The target is large ribosomal subunit protein uL29c from Nemaliophycidae: MKILSSSTIRTLDSKQIQVEIVNLKKILFDFRLKQATRQSIKPHLIQMYKRQLARVMTIEHQQNIGKNLST

The starting antibody Fv, with heavy chain (HC) and light chain (LC) each numbered sequentially, is: VH: EVQLVESGGGVVQPGGSLRLSCAVSGFDLYYYQMHWVRQAPGKGLDWVSLILPVVGDTYYADSVKGRFTISRDSSKNSLYLQMNSLRTEDTALYYCAKGLGLSVNPSFNGLGIWGQGTMVTVSS VL: DIQMTQSPSSLSASVGDRVTITCRASQSIRTFLNWYQQKPGKAPKLLIYVASRLQSGVPSRFSGSGSGTDFTLTISSLQPEDFATYYCQQGHSTPLTFGPGTKVDIK

All structures and binding outcomes here are computed estimates, and none has been measured.

The starting design has no reliable pose, so HC N105 in CDR-H3 has no known contacts. What does HC N105I do to binding?

Prediction: Neutral; binding is about the same. Isoleucine lies against target Q16, V19 and E20, but this patch alone seems insufficient. The starting design remains the incumbent.

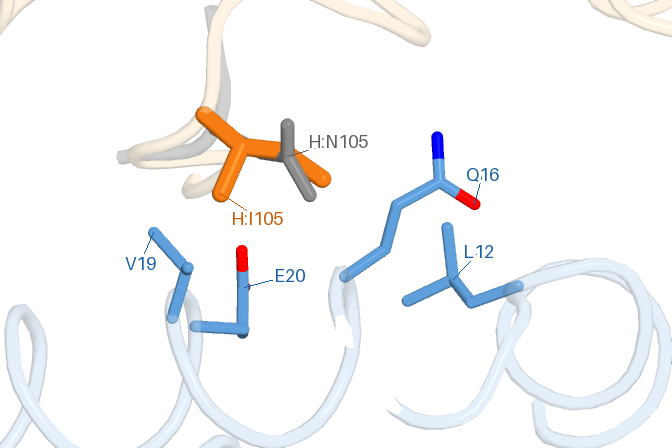
HC N105I beside target L12, Q16, V19 and E20, with the old side chain gray, the new one orange and target residues blue. Only one of the repeated predictions is pictured each time, with dashes for its possible hydrogen bonds; the text goes by what most predictions agree on, which may be fewer bonds.

Should I worry that HC N105K, at the same unplaced asparagine, might wreck binding?

Prediction: Binding does worsen, and the mutation is dropped. With the pose still uncertain, no contact explains why.

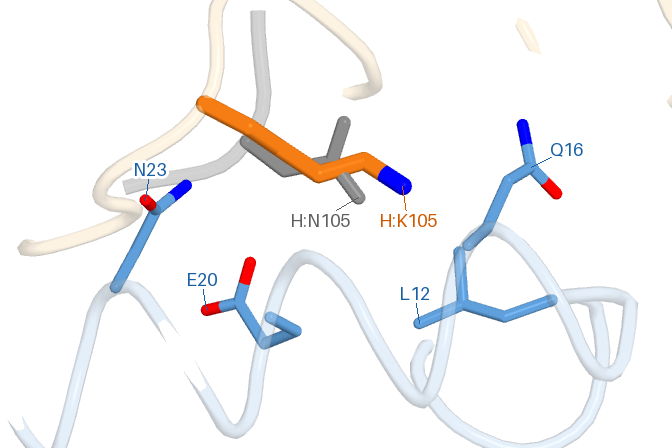
HC N105K with target L12, Q16, E20 and N23.

HC V54 in CDR-H2 and LC Y49 in the framework also lack assignable contacts. Does HC V54I + LC Y49F impair binding?

Prediction: No, binding is left much as it was. HC I54 meets target I27, F31 and Y49, a plausible hydrophobic match, while LC F49 makes no lasting contact. Neither is kept.

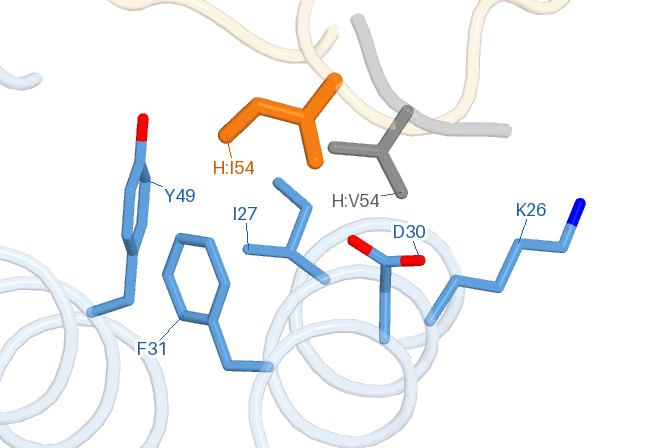
HC V54I with target I27, F31 and Y49.

Is binding better after HC S107H, which replaces a CDR-H3 serine with no established partner?

Prediction: Not better; essentially unchanged. The variant still has no dependable pose, and the incumbent stays.

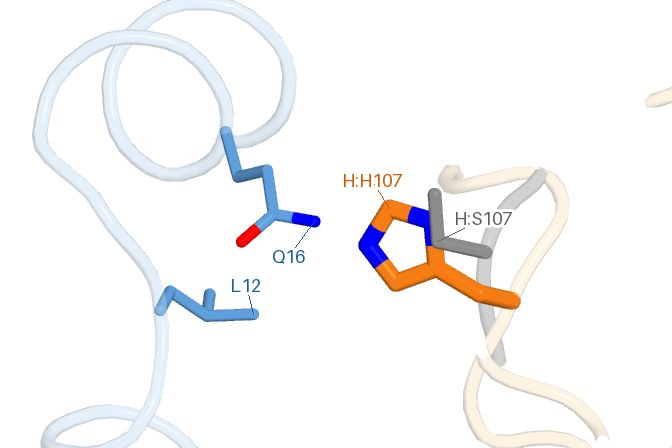
HC S107H with target L12 and Q16.

LC F32 in CDR-L1 is likewise unplaced. Would LC F32H hurt the binder's grip?

Prediction: No, it would improve it greatly. Histidine hydrogen-bonds to both the backbone and side chain of target T11 and rests against T11 and L12. It keeps a flat ring while adding nitrogens that phenylalanine lacks, which probably anchors the pose. This variant becomes the incumbent.

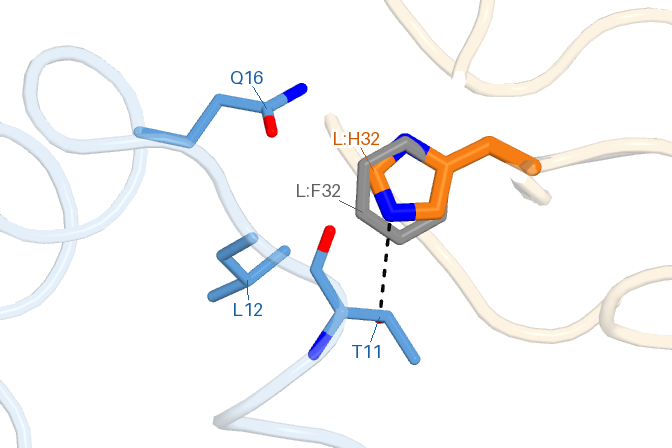
LC F32H with target T11, L12 and Q16, the old binder laid onto the new pose.

HC L52 in CDR-H2 only grazes target N23. Should I expect HC L52F to boost binding?

Prediction: No, expect a decline. Phenylalanine gets no more purchase on N23. HC S103 gains a hydrogen bond to target E20, but LC H32 loses its packing and side-chain bond with target T11, suggesting that the ring shifts the pose. Leucine stays.

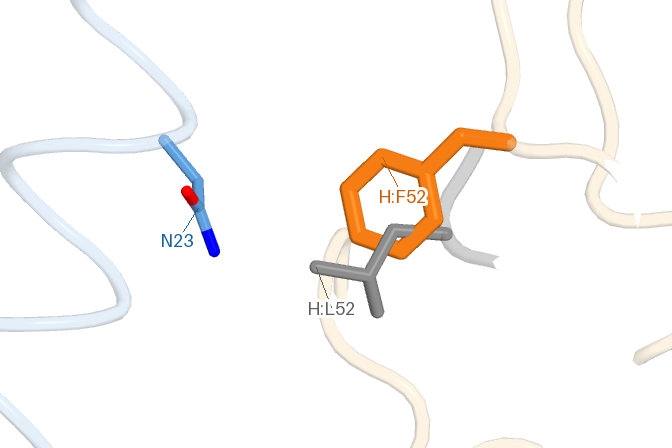
HC L52F with target N23.

In the incumbent, HC V55 in CDR-H2 touches target K26, while HC N105 touches target V19 and hydrogen-bonds to E20. How does HC V55L + HC N105I affect binding?

Prediction: Very favourably; binding improves by a wide margin. HC L55 spans target N23, K26 and I27, and HC I105 trades the hydrogen bond for packing against target L12, Q16, V19 and E20. Both probably bury more of the helix surface, including the carbon stems of polar residues. Their shares cannot be separated, as HC N105I was tried alone only on the starting design. Both join the incumbent.

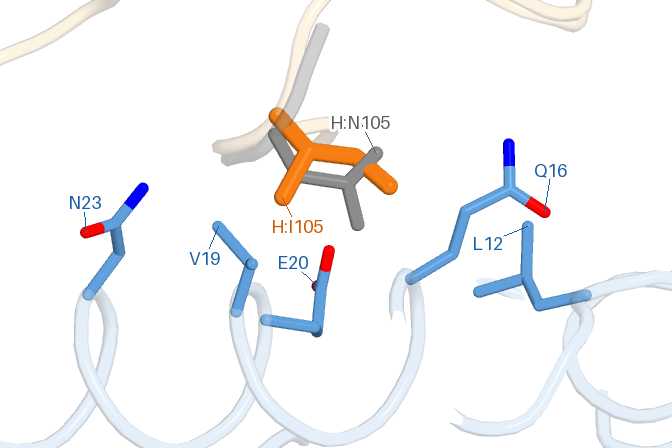
HC N105I with target L12, Q16, V19, E20 and N23.

HC Y31 in CDR-H1 contacts target M1 and L45. HC L102 in CDR-H3 contacts target M1, I3 and Y49, and its backbone hydrogen-bonds to K2 and Q52. Should I fear for binding with HC Y31I + HC L102V?

Prediction: No, the pair should enhance it. HC I31 retains only target L45, and HC V102 only target I3 and Q52. Nearby, however, HC V54 gains target Y49, and HC S103 gains target L4 and a hydrogen bond to E20. Smaller side chains may let the neighbours settle closer, though neither mutation can be credited alone. Both are carried forward.

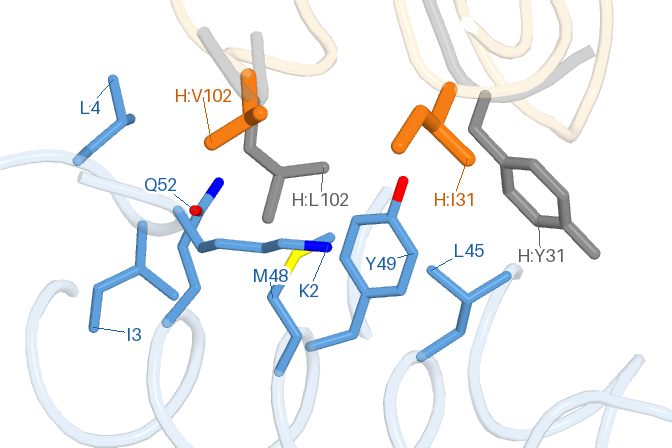
HC Y31I + HC L102V with target I3, L45, Y49 and Q52.

HC V54 now sits against target I27, F31 and Y49, and HC F108 in CDR-H3 against target T8 and L12. Does HC V54L + HC F108Y impair binding?

Prediction: Yes, binding is impaired. HC Y108 adds target L4, but HC L54 loses target F31. HC V102 also parts from target I3, and HC S103 from target L4 and E20. Either mutation could be unsettling the fit, and both are discarded.

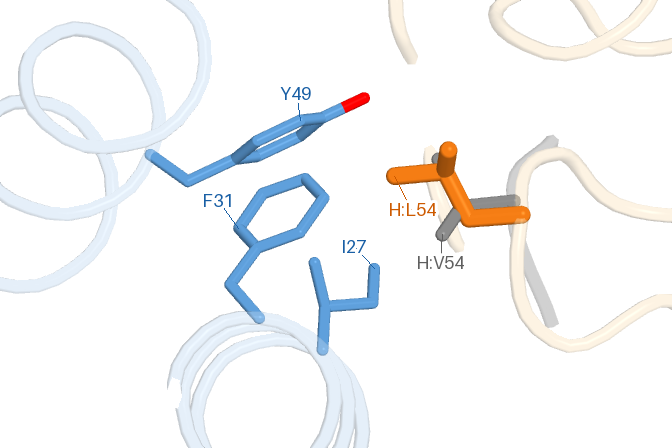
HC V54L with target I27, F31 and Y49.

HC L55 covers target N23, K26 and I27. Is binding better after HC L55F, or not?

Prediction: It is worse. Phenylalanine holds only I27, perhaps because a rigid ring follows the helix less closely than leucine does. The incumbent stands.

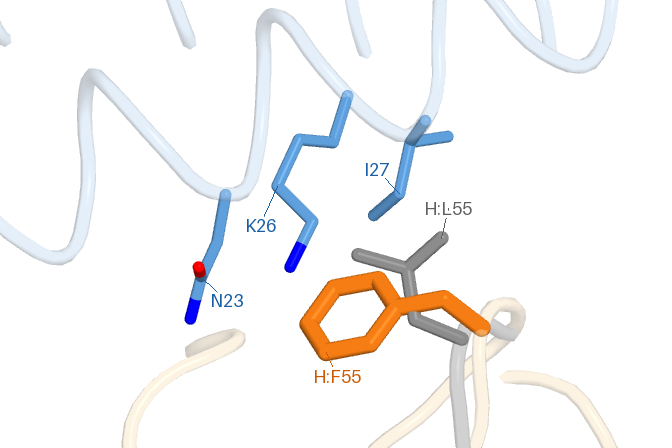
HC L55F with target N23, K26 and I27.

LC T31 in CDR-L1 just brushes target T11. Would LC T31K loosen the binder's grip?

Prediction: No, binding should hold roughly steady. Lysine finds no consistent partner, so this peripheral position seems to contribute little. The mutation is not adopted.

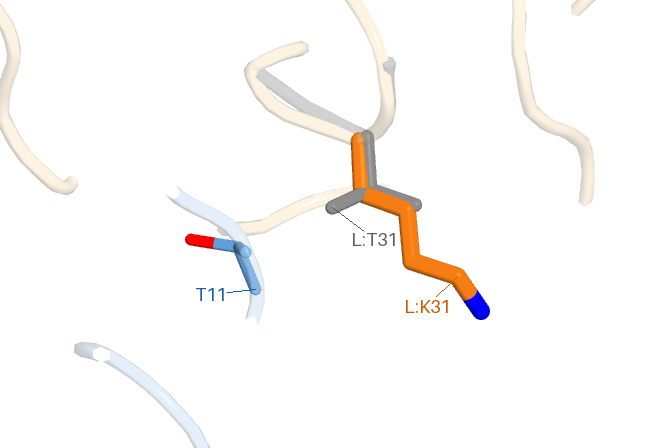
LC T31K with target T11.

HC V104 in CDR-H3 nestles against target E20, N23, L24 and I27, its backbone hydrogen-bonding to E20 and N23. LC R53 in CDR-L2 hydrogen-bonds to target S7 and T8. Should I expect a boost from HC V104N + LC R53Q?

Prediction: No, expect a steep decline. HC N104 keeps the backbone bonds and adds another to target E20, but gives up packing on N23, L24 and I27. The shorter LC Q53 loses hold of the target. Bonds from HC S103 to target E20 and LC H92 to target Q16 also go. Lost hydrophobic packing, lost hydrogen bonds or both could be responsible, and neither mutation is kept.

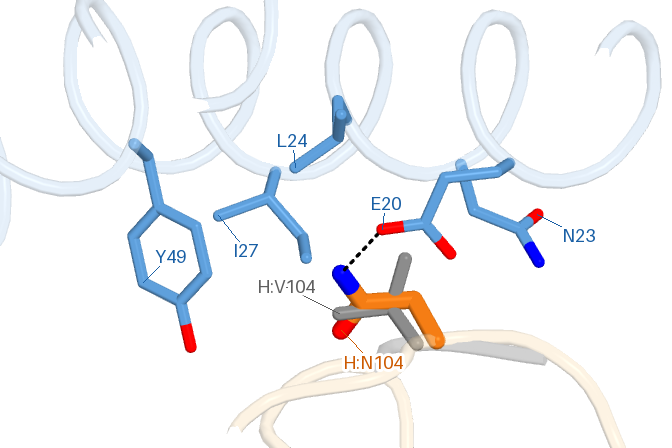
HC V104N with target E20, N23, L24, I27 and Y49.

HC P53 in CDR-H2 makes only glancing contact with target Y49. What is the effect of HC P53Y?

Prediction: Strongly unfavourable; binding suffers badly. Tyrosine makes no stable contact. Despite some new contacts elsewhere, HC V54 loses target F31 and HC V102 loses its bond to target Q52. Proline probably shapes the loop for its neighbours, and it stays.

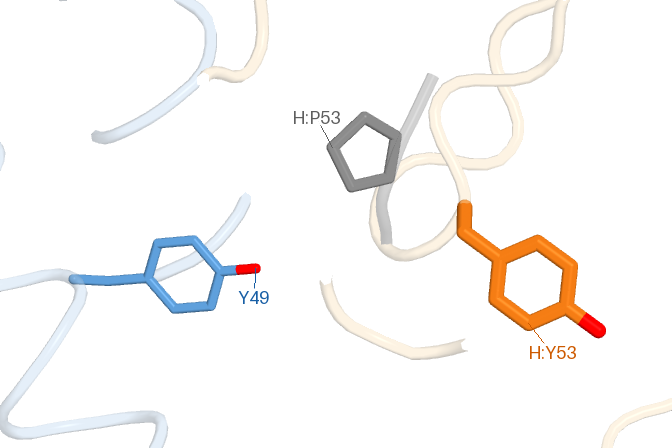
HC P53Y with target Y49.

HC L52 still only skims target N23. Should I worry about HC L52K?

Prediction: Yes, binding worsens sharply. Lysine does not engage the target, and CDR-H3 rearranges its backbone bonds: HC I105 gains one to target E20, but HC V104 loses those to target E20 and N23, and HC V102 its bond to target Q52. Since phenylalanine also fares worse here, leucine probably supports the surrounding loops. It is retained.

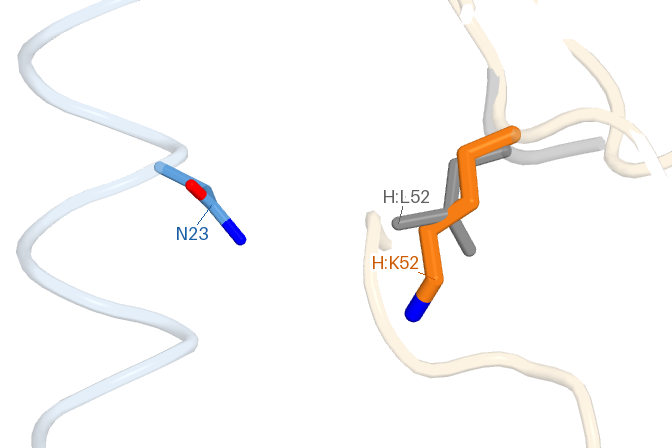
HC L52K with target N23.

HC V104 packs against target E20, N23, L24 and I27 and bonds through its backbone to E20 and N23. Does HC V104I impair binding?

Prediction: Yes, severely. Isoleucine still touches N23, L24 and I27 but loses the N23 bond and E20 packing, and HC V102 loses its bond to target Q52. A few gains elsewhere do not compensate. One extra methyl group seems enough to displace the loop, so valine stays.

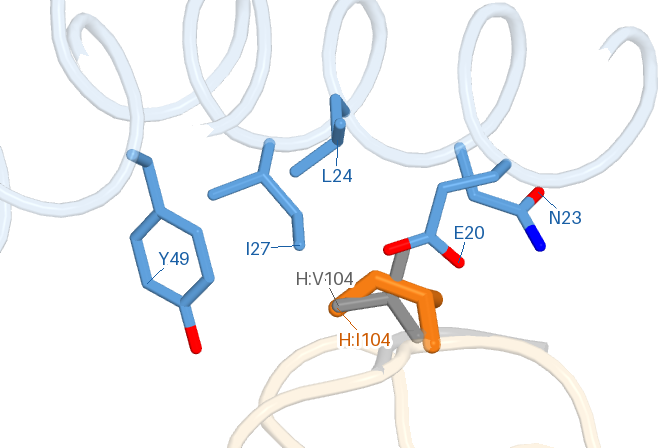
HC V104I with target E20, N23, L24, I27 and Y49.

The best design overall carries HC Y31I + HC V55L + HC L102V + HC N105I + LC F32H. It has a confident pose and is predicted to bind far better than the start: VH: EVQLVESGGGVVQPGGSLRLSCAVSGFDLYIYQMHWVRQAPGKGLDWVSLILPVLGDTYYADSVKGRFTISRDSSKNSLYLQMNSLRTEDTALYYCAKGLGVSVIPSFNGLGIWGQGTMVTVSS VL: DIQMTQSPSSLSASVGDRVTITCRASQSIRTHLNWYQQKPGKAPKLLIYVASRLQSGVPSRFSGSGSGTDFTLTISSLQPEDFATYYCQQGHSTPLTFGPGTKVDIK

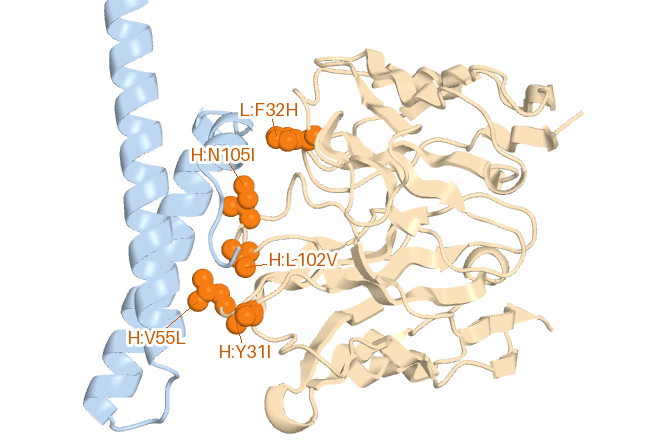
The final complex, with the target pale blue, the binder pale orange and side chains that differ from the start as orange spheres.

What does this target want from a binder?

The predictions favor closely fitted aliphatic side chains along the target helix running from Q16 to F31. That means isoleucine at HC 105 over target V19, valine at HC 104 against target L24 and I27, leucine at HC 55 across target N23, K26 and I27, and valine at HC 54 by target F31 and Y49. The compact HC I31 and HC V102, favored as a pair, cover target L45 and I3, while HC F108 covers target T8 and L12.

Around this core, they favor well-placed hydrogen bonds, most clearly from histidine at LC 32 to target T11. The modelled interface also links LC R30 to target T11, LC R53 to target S7 and T8, LC H92 and HC S107 to target Q16, and HC S103 to target E20.

They disfavor aromatic rings at HC 52, 53 and 55, lysine at HC 52 and 105, and even slightly more bulk at HC 104. HC L52 and HC P53 appear worth preserving despite their scant contact, since replacing them disturbs predicted hydrogen bonds elsewhere.